Edits to a nanobody modelled against an S-protein homolog

The target, an S-protein homolog from fabids: MTVNITNEISGVNNQLTVHCKSGDDDLGVHKLPHLVSYTFTFRPNFWGSTLFYCKFQWSSWLHYFDIYKDSRDNLRCNQTLCLWIISEKGICMFNYDTKNYDYCYAWPLAK

The starting nanobody: DVQLVESGGGLVQPGGSLRLSCAASESIFRYNVMAWYRQGPGEQRELVAVILNNVPPYYADSVKGRFTISRDNAKNMVYLLMSNLRPEDTAVYYCNRLVRGPWGQGTQVTVSS

Computed backbone of the complex, before any changes:
């Protein structure tokens, strides 16, 4: 299983800092210029409980998102590629049925 | 402005082969995810293949085993090698950042005896 995260944040100060972890691994900090991606590959565990969660930061914004959960994503990623784009409005994953980025989750309105 | 230019299409007999090319500007090519789509007469655009750096490509079931997507990052090129072509592969072929950005004009592939 592969997760790909692309920075589609536009405007000034659009570098995206990504820090993803699982129960077993810390994948480190990655700074992505506009349109640049971070990619990681893993084997889902036998229990169907694999979870990766990420911290996303750009400009003065900070958001968290579970980038991969077996229960949500195993079938949605066509068992191979989970393709995400990050924007100011939220995060969307590619949908192989519609051939568009329409599994979308809005960022919470900030405080 | 940013450009994608598809080329390498043509008329080919069933069972034949073609290699499509996609030239992209450096700013487009920094986008890790690249894809080929096709659109047959009166049909919706169909995803054919997806390529990322350093991972196995994705292929649609209809082309798996016959088509190979590849990339040359030094030349900002994406390729689609099509083998054992069939009449149903007849379409305009497009490369794209997986629907993220402008579409080019495409390149016509016609498979006919």
């Amino acid at each position: 299983m592969t997760v790909n995260i692309t920075n589609e944040i536009s405007g000034v100060n659009n570098q995206l800092t990504v820090h993803c972890k699982s129960g077993d691994d810390d994948l480190g900090v990655h700074k992505l210029p506009h349109l640049v991606s971070y990619t990681f590959t893993f084997r889902p565990n036998f229990w169907g409980s694999t979870l990766f969660y990420c911290k996303f930061q750009w400009s003065s914004w900070l958001h968290y998102f579970d980038i991969y959960k077996d229960s949500r994503d195993n079938l949605r990623c066509n068992q191979t590629l989970c393709l995400w784009i990050i924007s100011e409005k939220g995060i969307c994953m590619f949908n192989y049925d519609t051939k568009n980025y329409d599994y979308c989750y809005a960022w919470p309105l900030a405080k | 402005d940013v450009q994608l230019v598809e080329s390498g299409g043509g008329l080919v007999q069933p069972g034949g082969s073609l290699r499509l090319s996609c030239a992209a500007s450096e700013s487009i090519f920094r986008y890790n995810v690249m894809a080929w789509y096709r659109q047959g007469p009166g049909e919706q655009r169909e995803l054919v293949a997806v390529i990322l750096n350093n991972v196995p490509p994705y292929y649609a079931d209809s082309v798996k085993g016959r088509f190979t997507i590849s990339r040359d990052n030094a030349k900002n090129m994406v390729y689609l090698l099509m083998s054992n072509l069939r009449p149903e592969d007849t379409a305009v072929y497009y490369c794209n950042r997986l629907v993220r950005g402008p579409w080019g004009q495409g390149t016509q592939v016609t498979v006919s005896s």

The site is mostly a face of target strands, with polar Asn4, Thr6, Ser37 and Thr39, hydrophobic Leu35, Leu81, Leu83, Ile85 and Phe94, and aromatic Tyr101. Loops add Glu8 and Tyr96. Residues are numbered sequentially along each chain, not by an antibody scheme. All structures and binding outcomes here are computed predictions, and none has been measured. Each step edits the template, the best design so far.

Step 1, Arg100Asp in CDR3, underperforms in silico. The arginine forms a salt bridge with target Glu8 and rests against target Ile85 and Tyr101, while the variant has no reliable pose. Placing a negative charge near Glu8 probably causes repulsion. The template is unchanged.

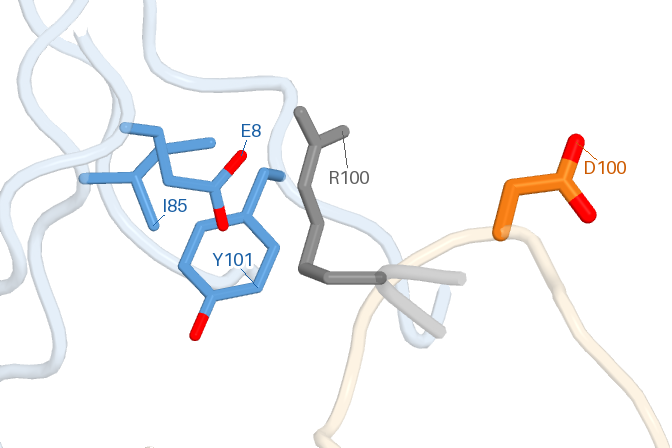
Arg100Asp overlaid on the earlier pose near target Glu8, Ile85 and Tyr101, with the old side chain gray, the new one orange and target residues blue. Dashes in these pictures mark polar contacts in a single prediction; only those that persist from model to model count as bonds in the text.

Step 2 is Ser27Ala + Val33Leu + Tyr58Gly, and predicted binding is much weaker. In the template's CDR1, Ser27 makes no lasting contact and Val33 lies against target Leu83. Tyr58 in CDR2 covers target Thr80, Leu81 and Tyr96. The variant cannot be placed with confidence and is dropped. Removing the ring or crowding position 33 could each contribute.

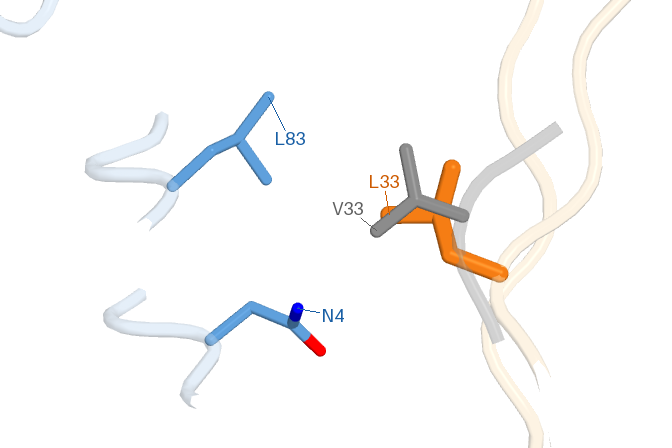
Val33Leu beside target Asn4 and Leu83.

In step 3, Arg100Gly, the predicted effect is neutral. Glycine gives up the arginine's contacts, and the pose shifts so that binder Arg97 pairs with target Glu8. Binder Asn32 trades its hydrogen bonds to target Asn4 and Thr39 for one to the Ser37 backbone. The substitute salt bridge may explain why losing the charge is tolerated here. The template keeps Arg100.

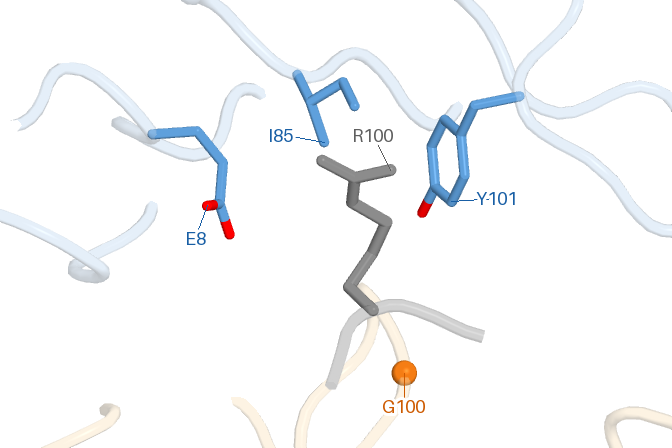
Arg100Gly with target Glu8, Ile85 and Tyr101.

Step 4, Asn32Gly + Met34Leu + Val55Ala, outperforms the template in silico by a wide margin. In CDR1, Gly32 lacks the asparagine's hydrogen bonds to target Asn4 and Thr39, and position 34 has no stable target contact before or after. Position 55 in CDR2 only grazes the target around Thr2 in both designs. The pose shifts, moving binder Tyr31 from target Leu35 to Val36 and bringing binder Glu46 against target Lys99. Glycine may let CDR1 settle more easily, but no edit can be credited alone. All three enter the template.

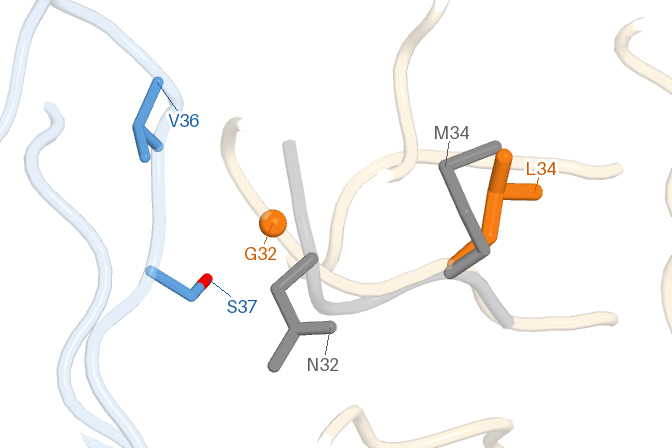
Asn32Gly and Met34Leu near target Val36 and Ser37, with the old binder overlaid on the new pose.

For step 5, Tyr31Ser + Ala55Gly + Arg100Pro, the predicted effect is strongly negative. Ser31 still meets target Val36 but lacks the tyrosine's backbone hydrogen bond to target Ser37, and Gly55 remains marginal. Pro100 lies against target Glu8 and Ile85 without the arginine's salt bridge or backbone hydrogen bond to Glu8. Lost polar contacts in both loops are a plausible cause, and the edits are discarded.

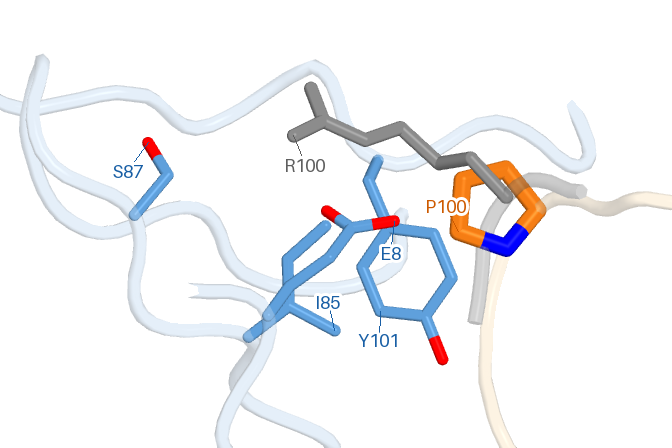
Arg100Pro among target Glu8, Ile85, Ser87 and Tyr101.

Step 6 makes the CDR2 edit Leu52Val, and predicted binding is stronger. Leucine rests on target Thr39, whereas valine, in a shifted pose, meets target Asn4 and Leu81. Binder Tyr31 leaves target Val36 to lie on Thr6 and Leu35 and hydrogen-bond to Glu8. The shorter hydrophobic side chain appears to let both loops seat better. Val52 joins the template.

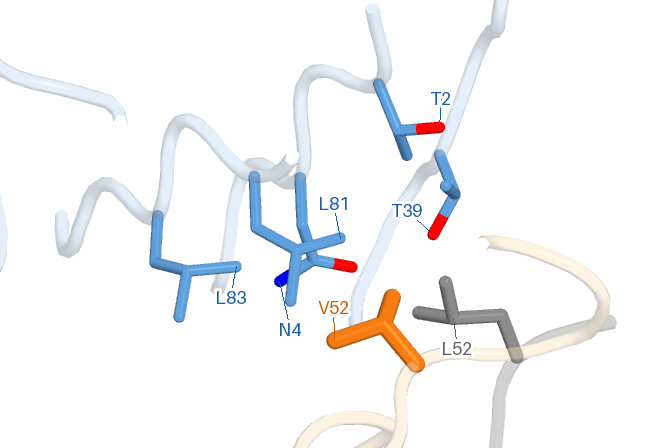
Leu52Val with target Asn4, Thr39, Leu81 and Leu83.

Step 7, Tyr31Glu + Pro56Gly + Tyr58Leu, underperforms badly in silico. It replaces the tyrosine bonded to target Glu8, a CDR2 proline that brushes target Thr80 and Leu81, and the tyrosine now lying on target Asn78 and Tyr96. No dependable pose results. Glu31 could repel Glu8 and glycine could loosen CDR2, but these effects cannot be separated. The template stands.

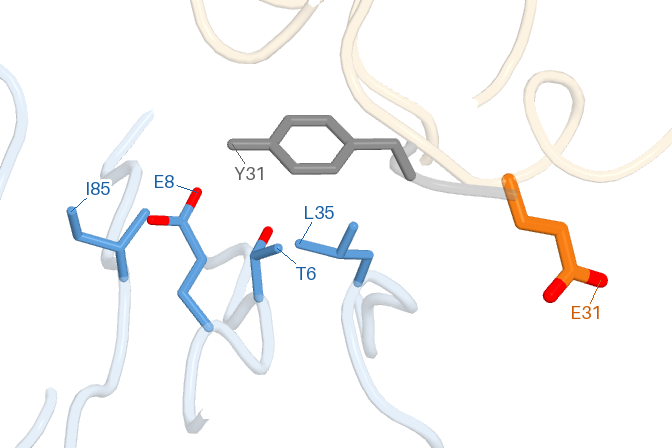
Tyr31Glu overlaid on the earlier pose, with target Thr6, Glu8, Leu35 and Ile85.

With Tyr31Thr + Val52Met + Leu98Val in step 8, predicted binding is far weaker. The pose shifts, and Thr31 touches target Val36 in place of the tyrosine's partners. Met52 keeps target Leu81 but loses Asn4. In CDR3, Val98 leaves target Phe94 for Leu83 and a backbone hydrogen bond to Thr6. These new contacts seem a poor exchange, and none of the edits is kept.

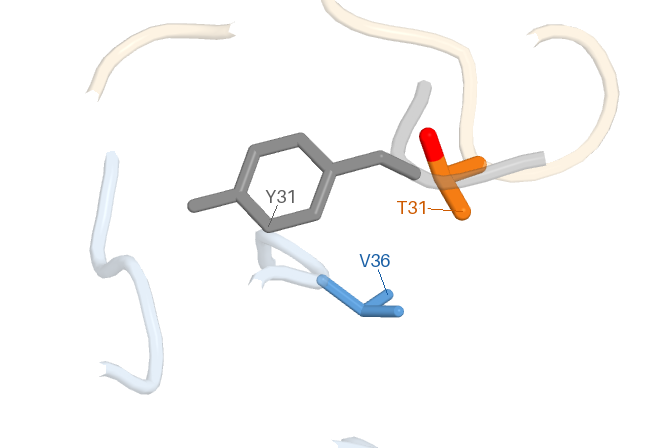
Tyr31Thr beside target Val36, with the old binder overlaid on the new pose.

Step 9 is Arg30Pro in CDR1, whose predicted effect is large and negative. The backbone of Arg30 hydrogen-bonds to that of target Ser37, while proline makes no persistent contact. Neighbouring binder Tyr31 also loses target Thr6 and Glu8. The edit probably disturbs how the loop lies along the strand, and it is rejected.

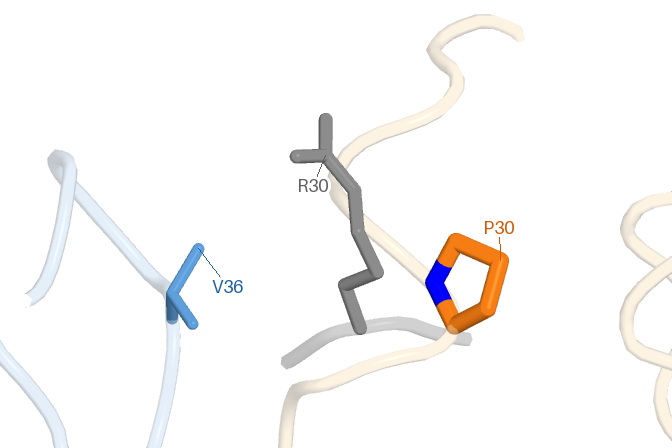
Arg30Pro near target Val36.

In step 10, Leu98Arg falls far short of the template in silico. Leucine sits against target Phe94, and with arginine no credible pose is found. A long, charged side chain is likely a poor match for this hydrophobic patch, so Leu98 stays.

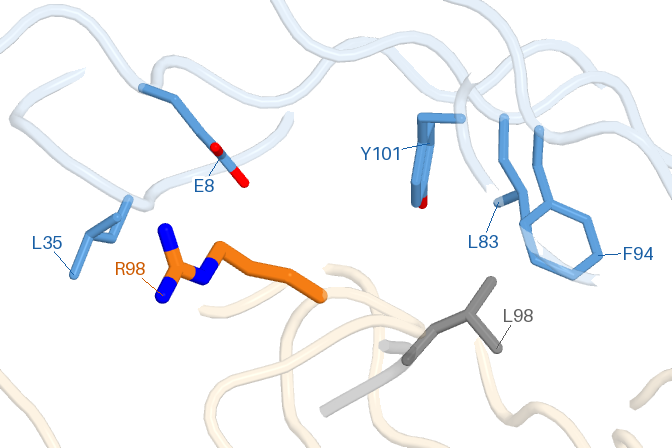
Leu98Arg with target Glu8, Leu35, Leu83, Phe94 and Tyr101.

Step 11, Gly32Val, gives much weaker predicted binding. Glycine skims target Ser37, and valine adds only a faint touch on target Leu35. Meanwhile binder Tyr31 loses target Thr6 and Glu8, and binder Val33 loses target Asn4. A side chain here seems to displace its neighbours, and the template retains glycine.

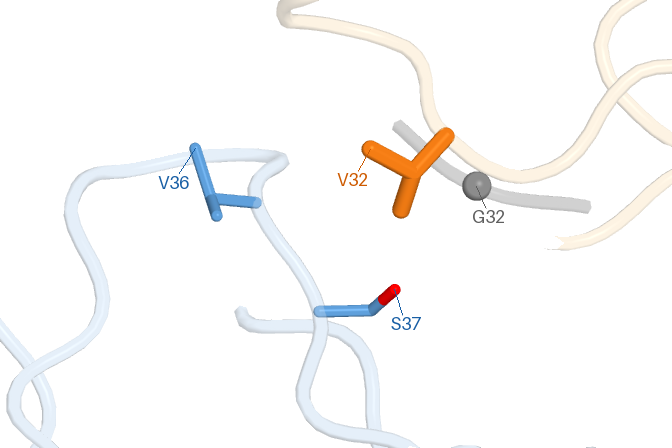
Gly32Val beside target Val36 and Ser37.

Step 12 combines Arg30Ser + Val33Trp + Leu98Trp, and the predicted effect is sharply negative. In the template these positions hold, respectively, the target Ser37 backbone, Asn4 with Leu83, and Phe94. The variant has no trustworthy pose and is set aside. The tryptophans may be too bulky, though the edit at position 30 could also be responsible.

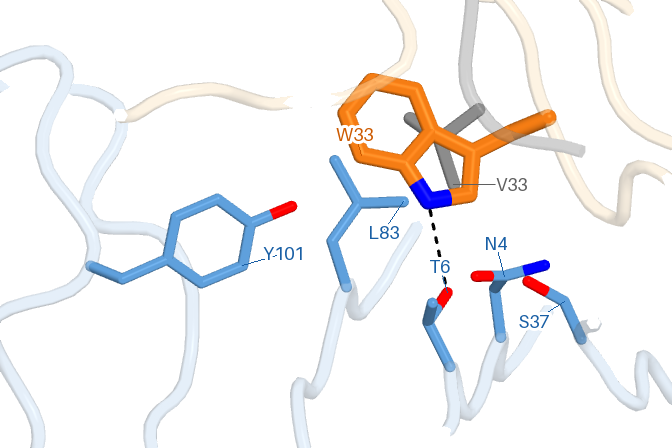
Val33Trp among target Asn4, Thr6, Ser37, Leu83 and Tyr101.

Val99Ser, in step 13, underperforms heavily in silico. This CDR3 valine lies against target Phe94 and Tyr101, whereas serine only brushes target Lys99 and Asn100. Binder Tyr31 also loses its hold on target Thr6, Glu8 and Ser37. The aromatic pair apparently needs a nonpolar partner, whose loss is felt across the interface. Val99 is retained.

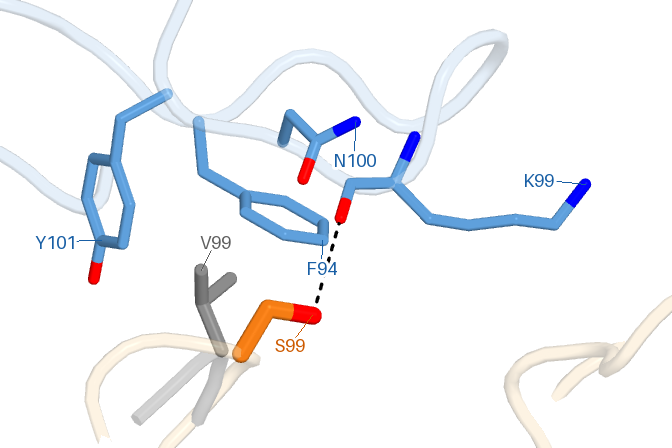
Val99Ser with target Phe94, Lys99, Asn100 and Tyr101.

In step 14, Tyr31Leu, predicted binding is again far weaker. Tyrosine covers target Thr6 and Leu35 and hydrogen-bonds to Glu8 and, through the backbone, Ser37. Leucine makes only slight contact with Leu35. Hydrophobicity alone seems insufficient where a ring and hydroxyl can serve both nonpolar and polar partners. The template keeps Tyr31.

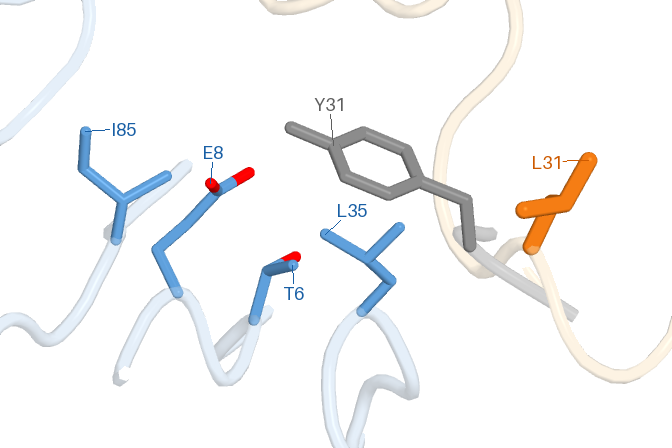
Tyr31Leu with target Thr6, Glu8, Leu35 and Ile85.

Step 15 applies Tyr58Leu alone, with a strongly negative predicted effect. Leucine keeps target Tyr96 but loses Asn78, and binder Leu47 and Val99 both come off target Phe94. The broad ring may steady this side of the interface. The edit is not kept.

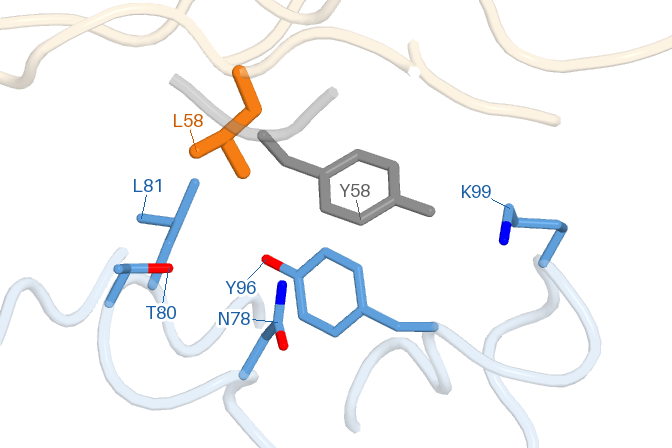
Tyr58Leu with target Asn78, Thr80, Leu81 and Tyr96.

Step 16, Tyr58Ile, underperforms by a large margin in silico. Isoleucine meets target Leu81 instead of Asn78 and Tyr96, while binder Leu47 loses target Phe94 and binder Val52 loses target Asn4. As with leucine, an aliphatic side chain appears unable to span the surface that tyrosine covers, so Tyr58 remains.

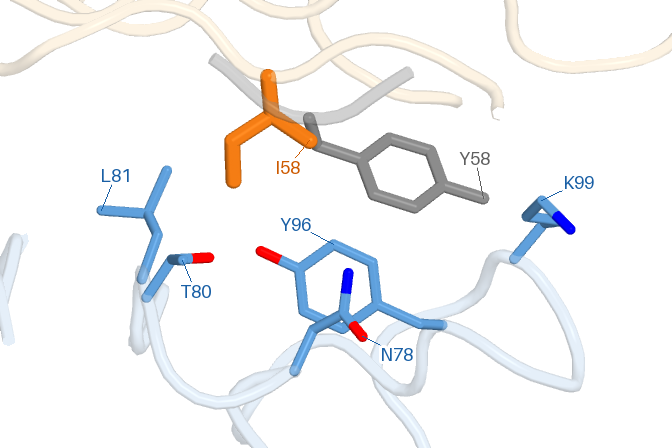
Tyr58Ile with target Asn78, Thr80, Leu81 and Tyr96.

For Gly32Arg in step 17, predicted binding is much weaker. Where glycine skims target Ser37, arginine also reaches Asn4 and Thr39 but engages none firmly. Binder Tyr31 loses its backbone hydrogen bond to Ser37, and binder Val52 loses Asn4. Added bulk again seems to cost the surrounding contacts, and the template is unchanged.

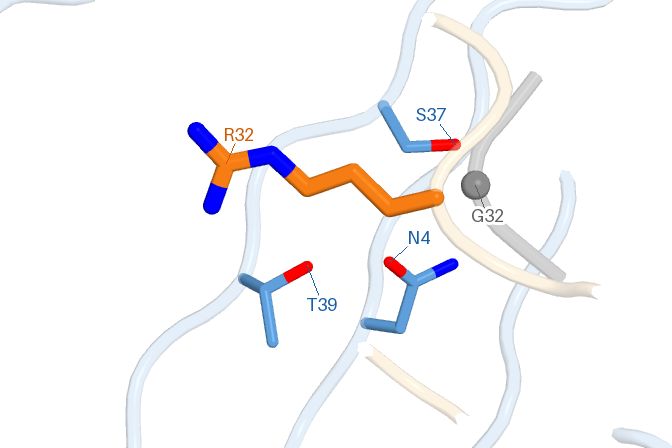
Gly32Arg near target Asn4, Ser37 and Thr39.

Step 18 is Arg30Met, and the predicted effect is heavily negative. Methionine rests on target Val36, the backbone hydrogen bond to target Ser37 disappears, and binder Tyr31 again loses target Thr6 and Glu8. Unlike proline, methionine has an ordinary backbone, so the contacts do not explain why arginine is preferred. Arg30 stays.

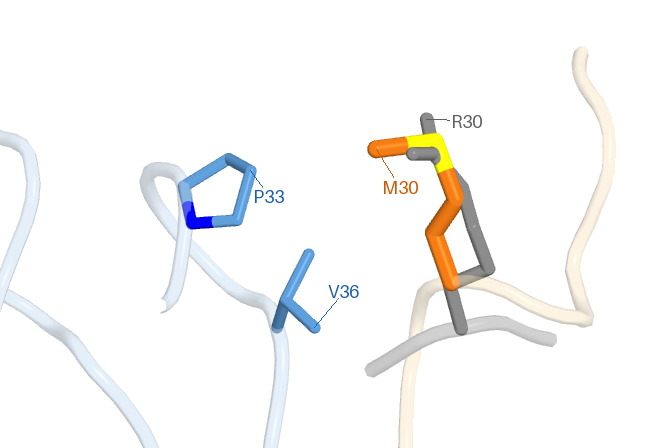
Arg30Met near target Pro33 and Val36.

Step 19, Gly32Thr, greatly underperforms the template in silico. Threonine grazes target Leu35 rather than Ser37, and binder Tyr31 moves from target Thr6, Glu8 and Leu35 to Val36 and the Ser37 backbone. Valine, arginine and threonine differ in chemistry, which suggests that this position needs glycine's small size or backbone freedom. The edit is dropped.

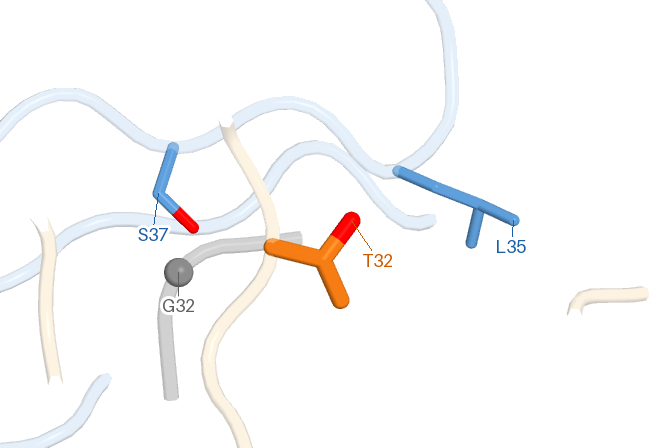
Gly32Thr beside target Leu35 and Ser37.

The best design is the template from step 6, carrying Asn32Gly + Met34Leu + Leu52Val + Val55Ala. Its interface is modelled with confidence, and its predicted binding is far stronger than that of the starting nanobody.

Its sequence: DVQLVESGGGLVQPGGSLRLSCAASESIFRYGVLAWYRQGPGEQRELVAVIVNNAPPYYADSVKGRFTISRDNAKNMVYLLMSNLRPEDTAVYYCNRLVRGPWGQGTQVTVSS

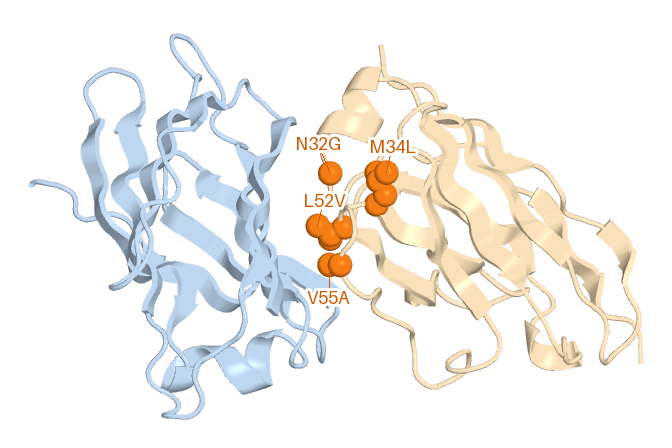
The whole final complex, with the target pale blue, the binder pale orange and the side chains that differ from the start as orange spheres.

Against this target, the predictions favor a CDR1 that lies along the strand carrying Ser37. That means binder Arg30 for the backbone pairing, Tyr31 to cover target Thr6 and Leu35 and bond to Glu8, and glycine at 32. They favor compact valine at 52 against target Asn4 and Leu81, and tyrosine at 58 over target Asn78 and Tyr96. Target Phe94 and Tyr101 call for medium-sized hydrophobic partners, supplied by binder Leu98 and Val99. Binder Val33 and framework Leu47 add packing, though neither was edited alone. Arg100 pairs with target Glu8, but glycine was tolerated there in the starting design.

The predictions disfavor aspartate at binder position 100, arginine at 98, serine at 99, proline or methionine at 30, added side chains at 32, and aliphatic replacements for Tyr31 or Tyr58.